A phenylalanine flanked by leucine and isoleucine marks the helical binding site on the target, a chromosomal replication initiator DnaA C-terminal domain-containing protein from Chryseobacterium. Lysines and arginines border this nonpolar strip.

Target sequence: MSDKSSVLKKVKKIVSTEVGITGAELVSQCRKQEFVYARMIFTCICNKRFGITQKEIAEYLKLKQPMISLYLSNTVKDLQHNERFRRKYNACYDRLNKLEEFHDKIEARNRILSK

The starting design is a 73-residue helical minibinder: PPPNRPLSPETRRRHLAVQRRAVQALMNGADDAEIRRLMAALRAAIAEATENEMRAFLEEVLRFVIGETGLSQ

A model of the two together, with the target as the first chain:
Amino acid sequence: MSDKSSVLKKVKKIVSTEVGITGAELVSQCRKQEFVYARMIFTCICNKRFGITQKEIAEYLKLKQPMISLYLSNTVKDLQHNERFRRKYNACYDRLNKLEEFHDKIEARNRILSK
Amino acid sequence: PPPNRPLSPETRRRHLAVQRRAVQALMNGADDAEIRRLMAALRAAIAEATENEMRAFLEEVLRFVIGETGLSQ
Repeated sequence: MSDKSSVLKKVKKIVSTEVGITGAELVSQCRKQEFVYARMIFTCICNKRFGITQKEIAEYLKLKQPMISLYLSNTVKDLQHNERFRRKYNACYDRLNKLEEFHDKIEARNRILSK
Repeated sequence: PPPNRPLSPETRRRHLAVQRRAVQALMNGADDAEIRRLMAALRAAIAEATENEMRAFLEEVLRFVIGETGLSQ
């Protein structure tokens, strides 16, 4: 079974680090623009890359599901029109790719070295 | 360069367990305190590793953890 809690924690750590906020700030109710952008990026990655449902994301962020839908639609707009947002979004994806590639590499070497 | 000396099976298992815990902590989004504990365990294993391939592997894992987290000490 996939562990959705681990994915949510991983994405929270990566996004909060890249945006320059704490994980607590990311999951807070604070309306500062950088916190909202972090929640939008978090939401989009969890939903689009990892298949976590909008309901599950809403439960994690303690927000209502219509707010999650709004985050997704606003992310599409900001990716098109906001270069600063797009750079942070892409940097989060790049860091996820790097982490996953490293994990795959390490698993292969682990098998070799276990003998 | 110093001679490569094979690790005992027990030591090999411990070193691989430490690196697996460190990598899994990154994959799970572990907090800084847990990452720092795992970094210390990696450094101890590196100091103990007489087998060149194991030491190089553990060093690569430690460098990656530092790079991903920004934790240097």

All structures and outcomes here are computed rather than measured, with each effect judged by comparing predicted interfaces. Every variant is made from the current lead, initially the starting design, and mutations always refer to the binder.

Problem: What does F64Y, in helix 3, do to the starting design?

Solution: It is predicted to weaken binding. Binder F64 rests against target K98, L99 and F102. Tyrosine adds a hydrogen bond to the L99 backbone but leaves K98, and binder L26 loses its contact with L99. The hydroxyl seems to cost more in packing than it returns.

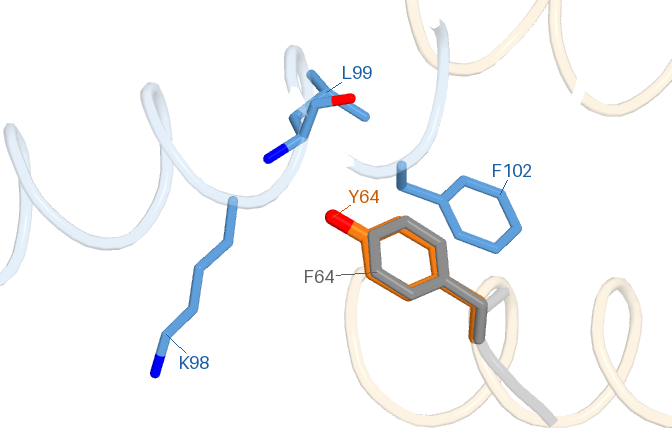
F64Y, with the old side chain gray, the new one orange and target K98, L99 and F102 blue. Here and below, any dashes link polar atoms that lie close in one sampled model; the description keeps to bonds found in a majority of the models.

Problem: How does L16G, in helix 1, fare?

Solution: The calculation favors it, and it becomes the current lead. Leucine lies against target L113 and S114, whereas glycine only grazes N110. Binder R12 loosens its hold on L113 and S114, but Q19 gains a hydrogen bond to target R109, R20 a salt bridge to target E107, and V23 a contact with target F102. Removing bulk may let helix 1 settle differently.

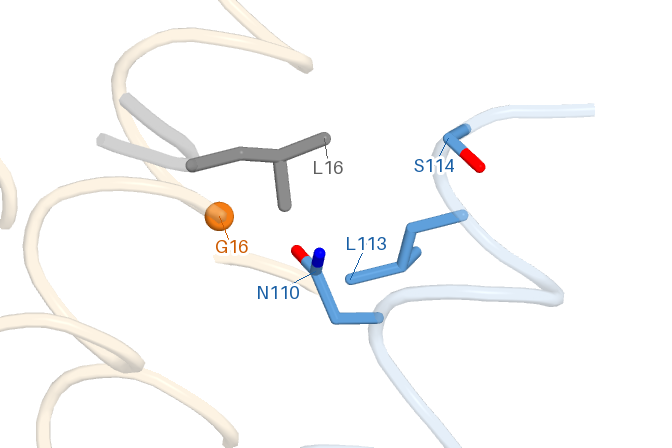
L16G beside target N110, L113 and S114.

Problem: What happens with F64H?

Solution: This variant is expected to be a much weaker binder. Histidine keeps only target F102, giving up K98 and L99, and binder E68 loses its salt bridge to K98. A smaller, more polar ring probably covers this nonpolar patch poorly.

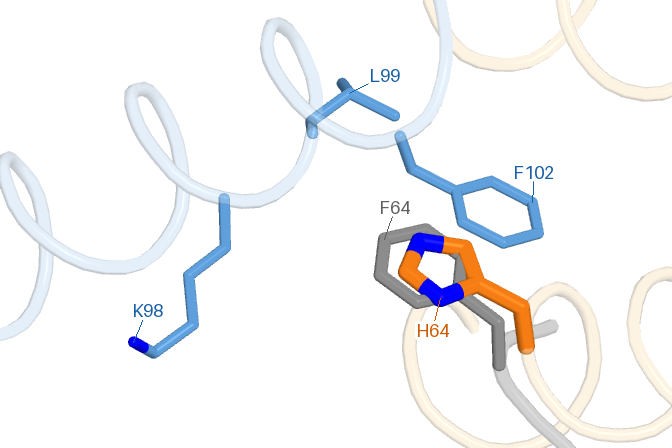
F64H with target K98, L99 and F102.

Problem: How does L26M/E60G, spanning helices 1 and 3, affect the complex?

Solution: It is predicted to destabilize the complex greatly. Methionine only brushes target K10 and L99, where leucine sits against L99. Glycine erases the salt bridges from binder E60 to target K105 and R109, along with most of its contact with F102. Either mutation could be responsible.

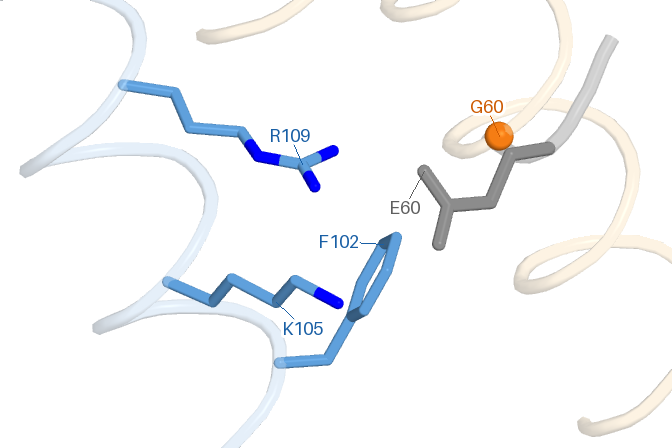
E60G near target F102, K105 and R109.

Problem: What is the effect of R20K/V61F?

Solution: The pair is disfavored by the calculation. In helix 1, the shorter lysine fails to keep arginine's salt bridge to target E107 and only skims N110. In helix 3, phenylalanine meets target F102 and I106 just as valine does, so the extra bulk finds no new partner. The two effects cannot be separated.

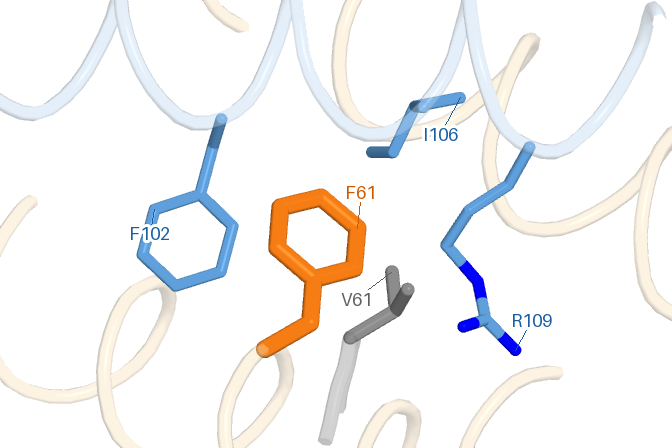
V61F among target F102, I106 and R109.

Problem: How does L26I/E60I compare with the current lead?

Solution: It is strongly disfavored by the calculation. In the lead, L26 touches target L99 and E60 pairs with target K105 and R109. The variant cannot be placed reliably on the target, so its contacts are unknown, although isoleucine has no charge with which to form those salt bridges.

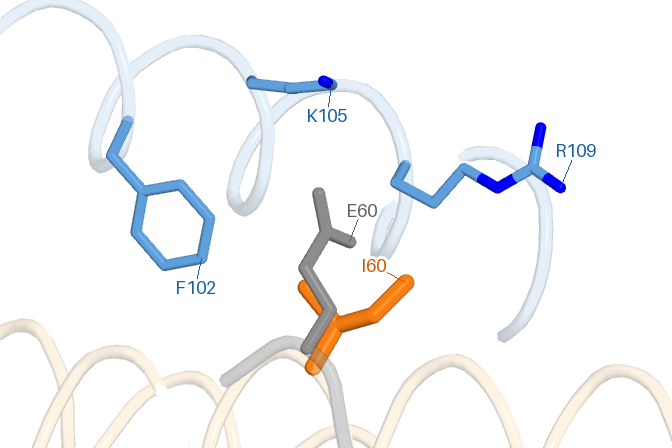
E60I with target F102, K105 and R109.

Problem: What follows from R12L, early in helix 1?

Solution: A weaker binder is expected. Arginine only grazes target L113, and leucine finds no lasting partner. Farther away, binder E68 loses its salt bridges to target R95 and K98, and V61 leaves target I106. The local contacts do not explain the result.

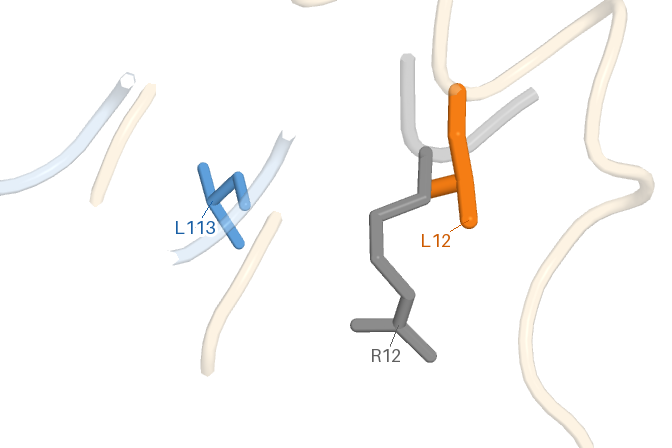
R12L near target L113.

Problem: What does Q19A/A25N, both in helix 1, do?

Solution: It is predicted to weaken binding sharply. Alanine cannot make the hydrogen bond from binder Q19 to target R109, while position 25 has no consistent target contact with either side chain. The missing bond may matter, but so may asparagine's lower tendency to form a helix.

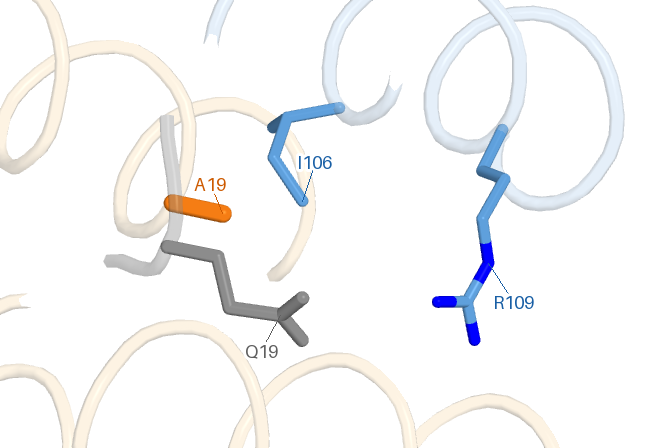
Q19A beside target I106 and R109.

Problem: How does the calculation treat L26E/F57S?

Solution: It strongly disfavors the pair. Glutamate abandons target L99, and the salt bridge between binder D32 and target K13 disappears. In helix 3, F57 lies against target R109 and L113, while serine forms a hydrogen bond to R109 but loses L113. Both mutations put polar groups where nonpolar ones meet a leucine, a plausible source of the penalty.

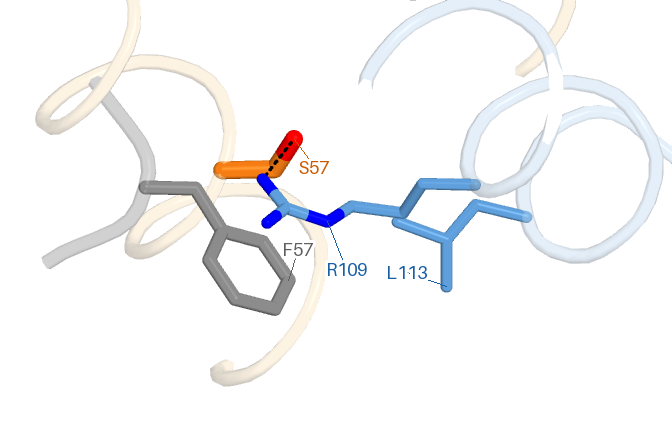
F57S with target R109 and L113.

Problem: What comes of the charge reversal R12D?

Solution: It is predicted to destabilize the complex. Aspartate loses arginine's faint contact with target L113. Binder R20 also loses its salt bridge to target E107, and Q24 its hydrogen bond to target H103. Since leucine is disfavored here too, arginine may help indirectly, through its charge or the binder's own structure.

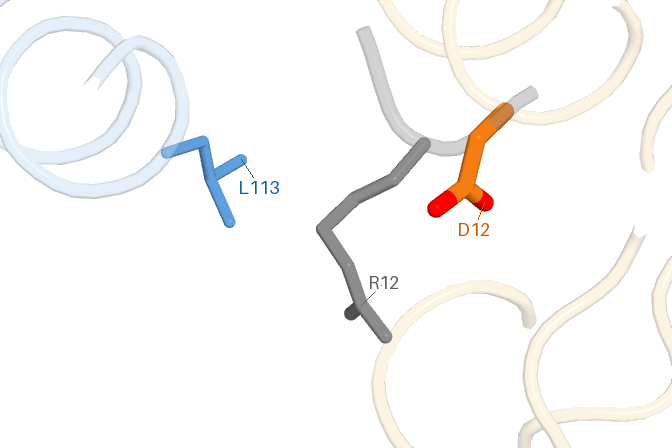
R12D alongside target L113.

Problem: How does V23A, in helix 1, change the prediction?

Solution: The variant is expected to be a weaker binder. Valine fits among target F102, H103 and I106, but alanine reaches only H103. The two missing methyl groups probably leave the middle of the interface underfilled.

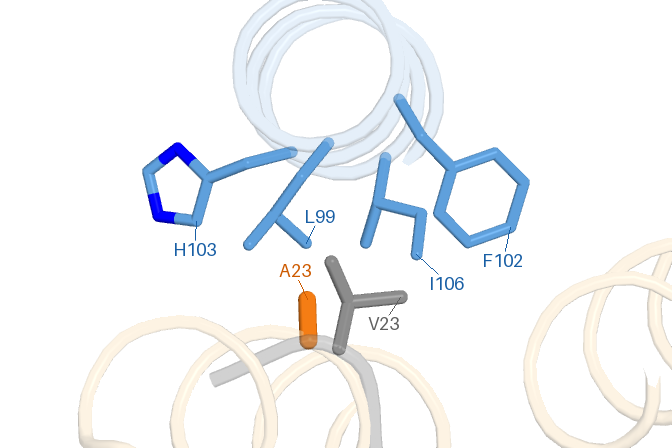
V23A among target L99, F102, H103 and I106.

Problem: What happens when helix 3 carries F64Q/G67N?

Solution: Binding is predicted to weaken greatly. Glutamine retains target F102 but loses K98 and L99, while asparagine, like glycine, hardly reaches target R95. Binder E68 also loses its backbone hydrogen bond to R95 and its salt bridge to K98. The pattern resembles F64H, though G67N may share the cost.

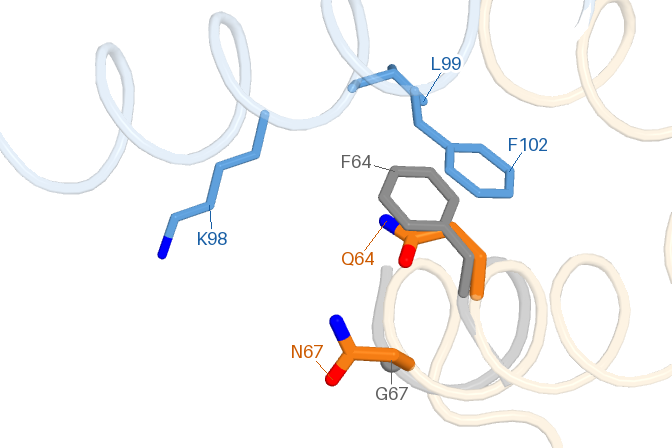
F64Q/G67N with target K98, L99 and F102.

Problem: What does the combination V23A/F57S yield?

Solution: It is expected to be a far weaker binder. Alanine again gives up target F102 and I106, and serine again trades target L113 for a hydrogen bond to R109. The drop exceeds that of V23A alone on the same lead, suggesting that the new bond is a poor substitute for the ring at position 57.

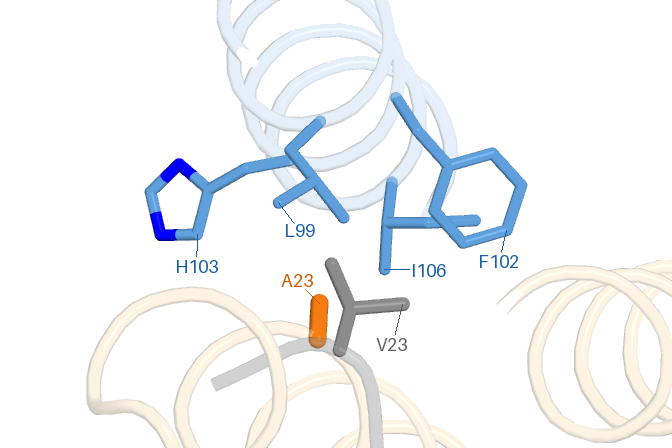
V23A beside target L99, F102, H103 and I106.

Problem: How does R21A/E68Y fare?

Solution: It is predicted to strengthen binding, and both mutations join L16G in the current lead. In helix 3, tyrosine gives up glutamate's salt bridges to target R95 and K98 but lies against both residues and L99. It keeps the existing backbone hydrogen bond to R95 and adds one to that residue's backbone. The long carbon stems of arginine and lysine may suit an aromatic ring. Position 21, in helix 1, has no regular target partner before or after, but an indirect contribution from R21A cannot be excluded.

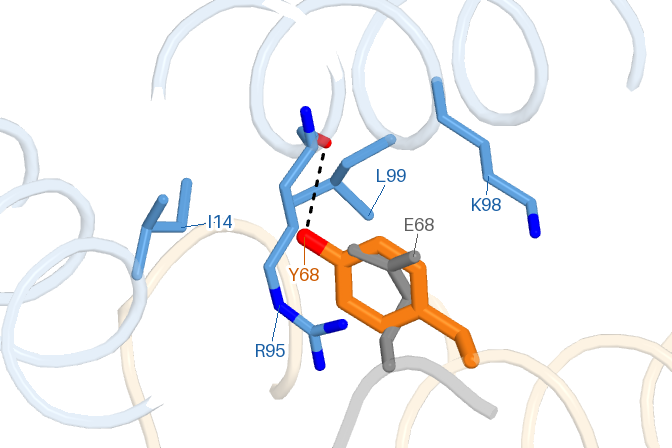
E68Y among target I14, R95, K98 and L99.

Problem: What is the effect of L26W/E60A?

Solution: The pair is predicted to destabilize the complex severely. No dependable bound arrangement emerges, so only chemistry offers a guide. Tryptophan may be too large for leucine's place beside target L99, and alanine cannot pair with target K105 and R109 as glutamate does.

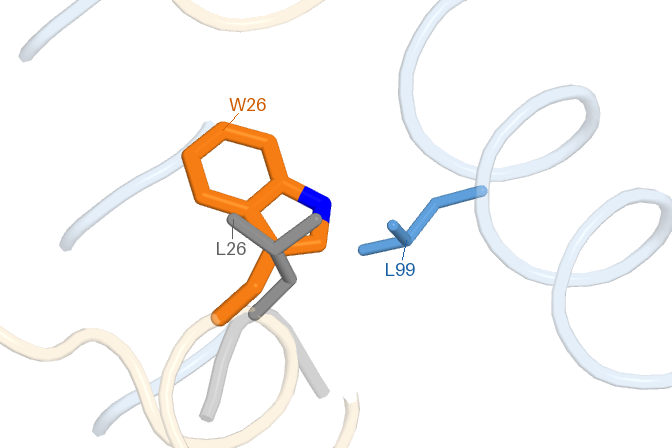
L26W with target L99.

Problem: What does V23P do to the current lead?

Solution: The calculation disfavors it heavily. Valine in this lead touches target H103 and I106, whereas proline touches F102 and H103. Binder Q19 and F57 both lose target N110. Besides missing I106, proline lacks the backbone hydrogen that helices use for bonding and may distort helix 1.

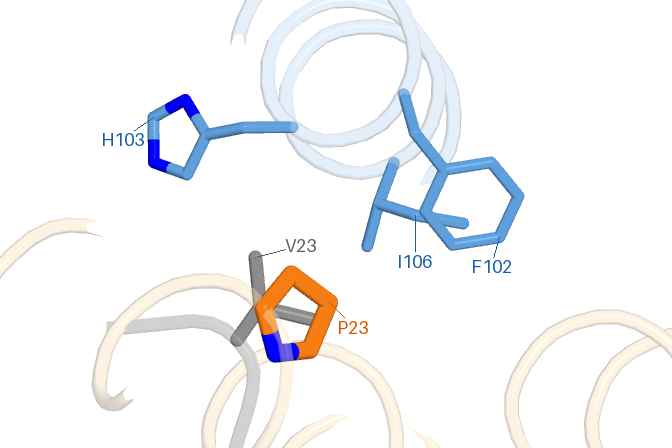
V23P near target F102, H103 and I106.

Problem: How does L26I behave on its own?

Solution: It is predicted to weaken binding. Both isomers touch target L99, so the local contacts give no clear reason. Elsewhere, binder F57 loses target I106 and N110, hinting that branching nearer the backbone shifts the fit. The larger drop for L26I/E60I suggests an added cost from E60I, although that pair comes from an earlier lead.

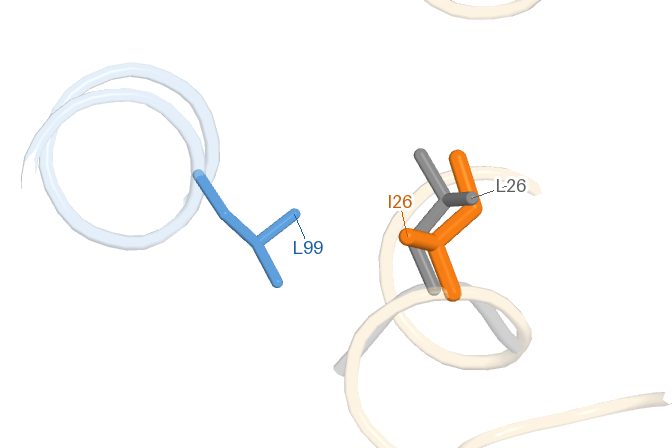
L26I beside target L99.

Problem: What results from V23H/E60I?

Solution: A much weaker binder is expected. Histidine keeps valine's contacts with target H103 and I106, adding F102 and a hydrogen bond to H103. Isoleucine loses the salt bridges to target K105 and R109, merely brushing F102 and R109. The lost charge pairing is a likely cause, but burying a polar histidine could also cost.

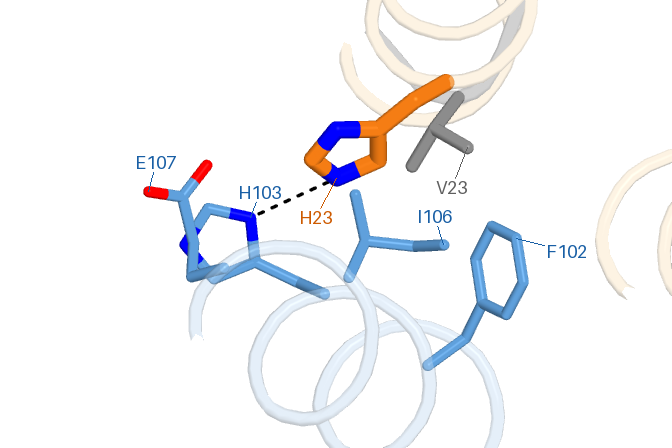
V23H among target F102, H103, I106 and E107.

The best design overall is L16G/R21A/E68Y, which the calculation strongly favors over the start: PPPNRPLSPETRRRHGAVQRAAVQALMNGADDAEIRRLMAALRAAIAEATENEMRAFLEEVLRFVIGYTGLSQ

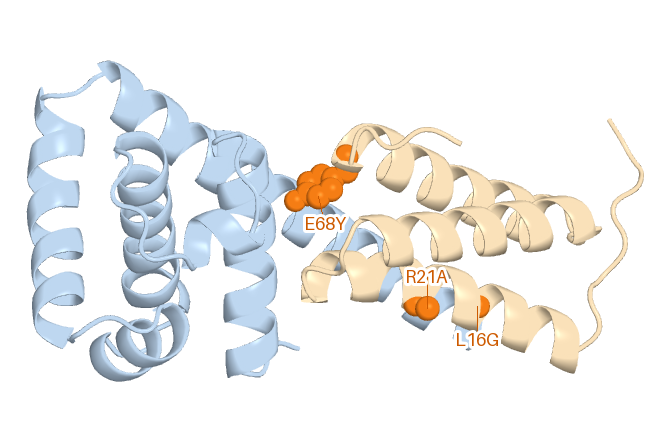
The final complex, with the target pale blue, the binder pale orange and side chains that differ from the start as orange spheres.

The predictions favor a binder that covers the target's L99, F102 and I106 with closely fitted nonpolar side chains: valine at 23, leucine at 26, and phenylalanine at 57 and 64, supported by binder M27 and V61. They also favor glycine over leucine at 16, and tyrosine at 68 against target R95, K98 and L99, at least together with alanine at 21.

Around that core, the favored design keeps polar partners: binder E60 for target K105 and R109, and binder Q19 and R20 for target N110. Every variant lacking E60 is strongly disfavored, though each carries a second mutation. Binder R12 seems worth retaining despite its sparse contact. Binder N28 and D32 reach target S6 and K13, but their importance is untested.

The predictions argue against polar replacements in the core, alanine or proline at 23, and even small changes of shape at 26 and 64. In these variants, a new hydrogen bond does not make up for lost nonpolar packing.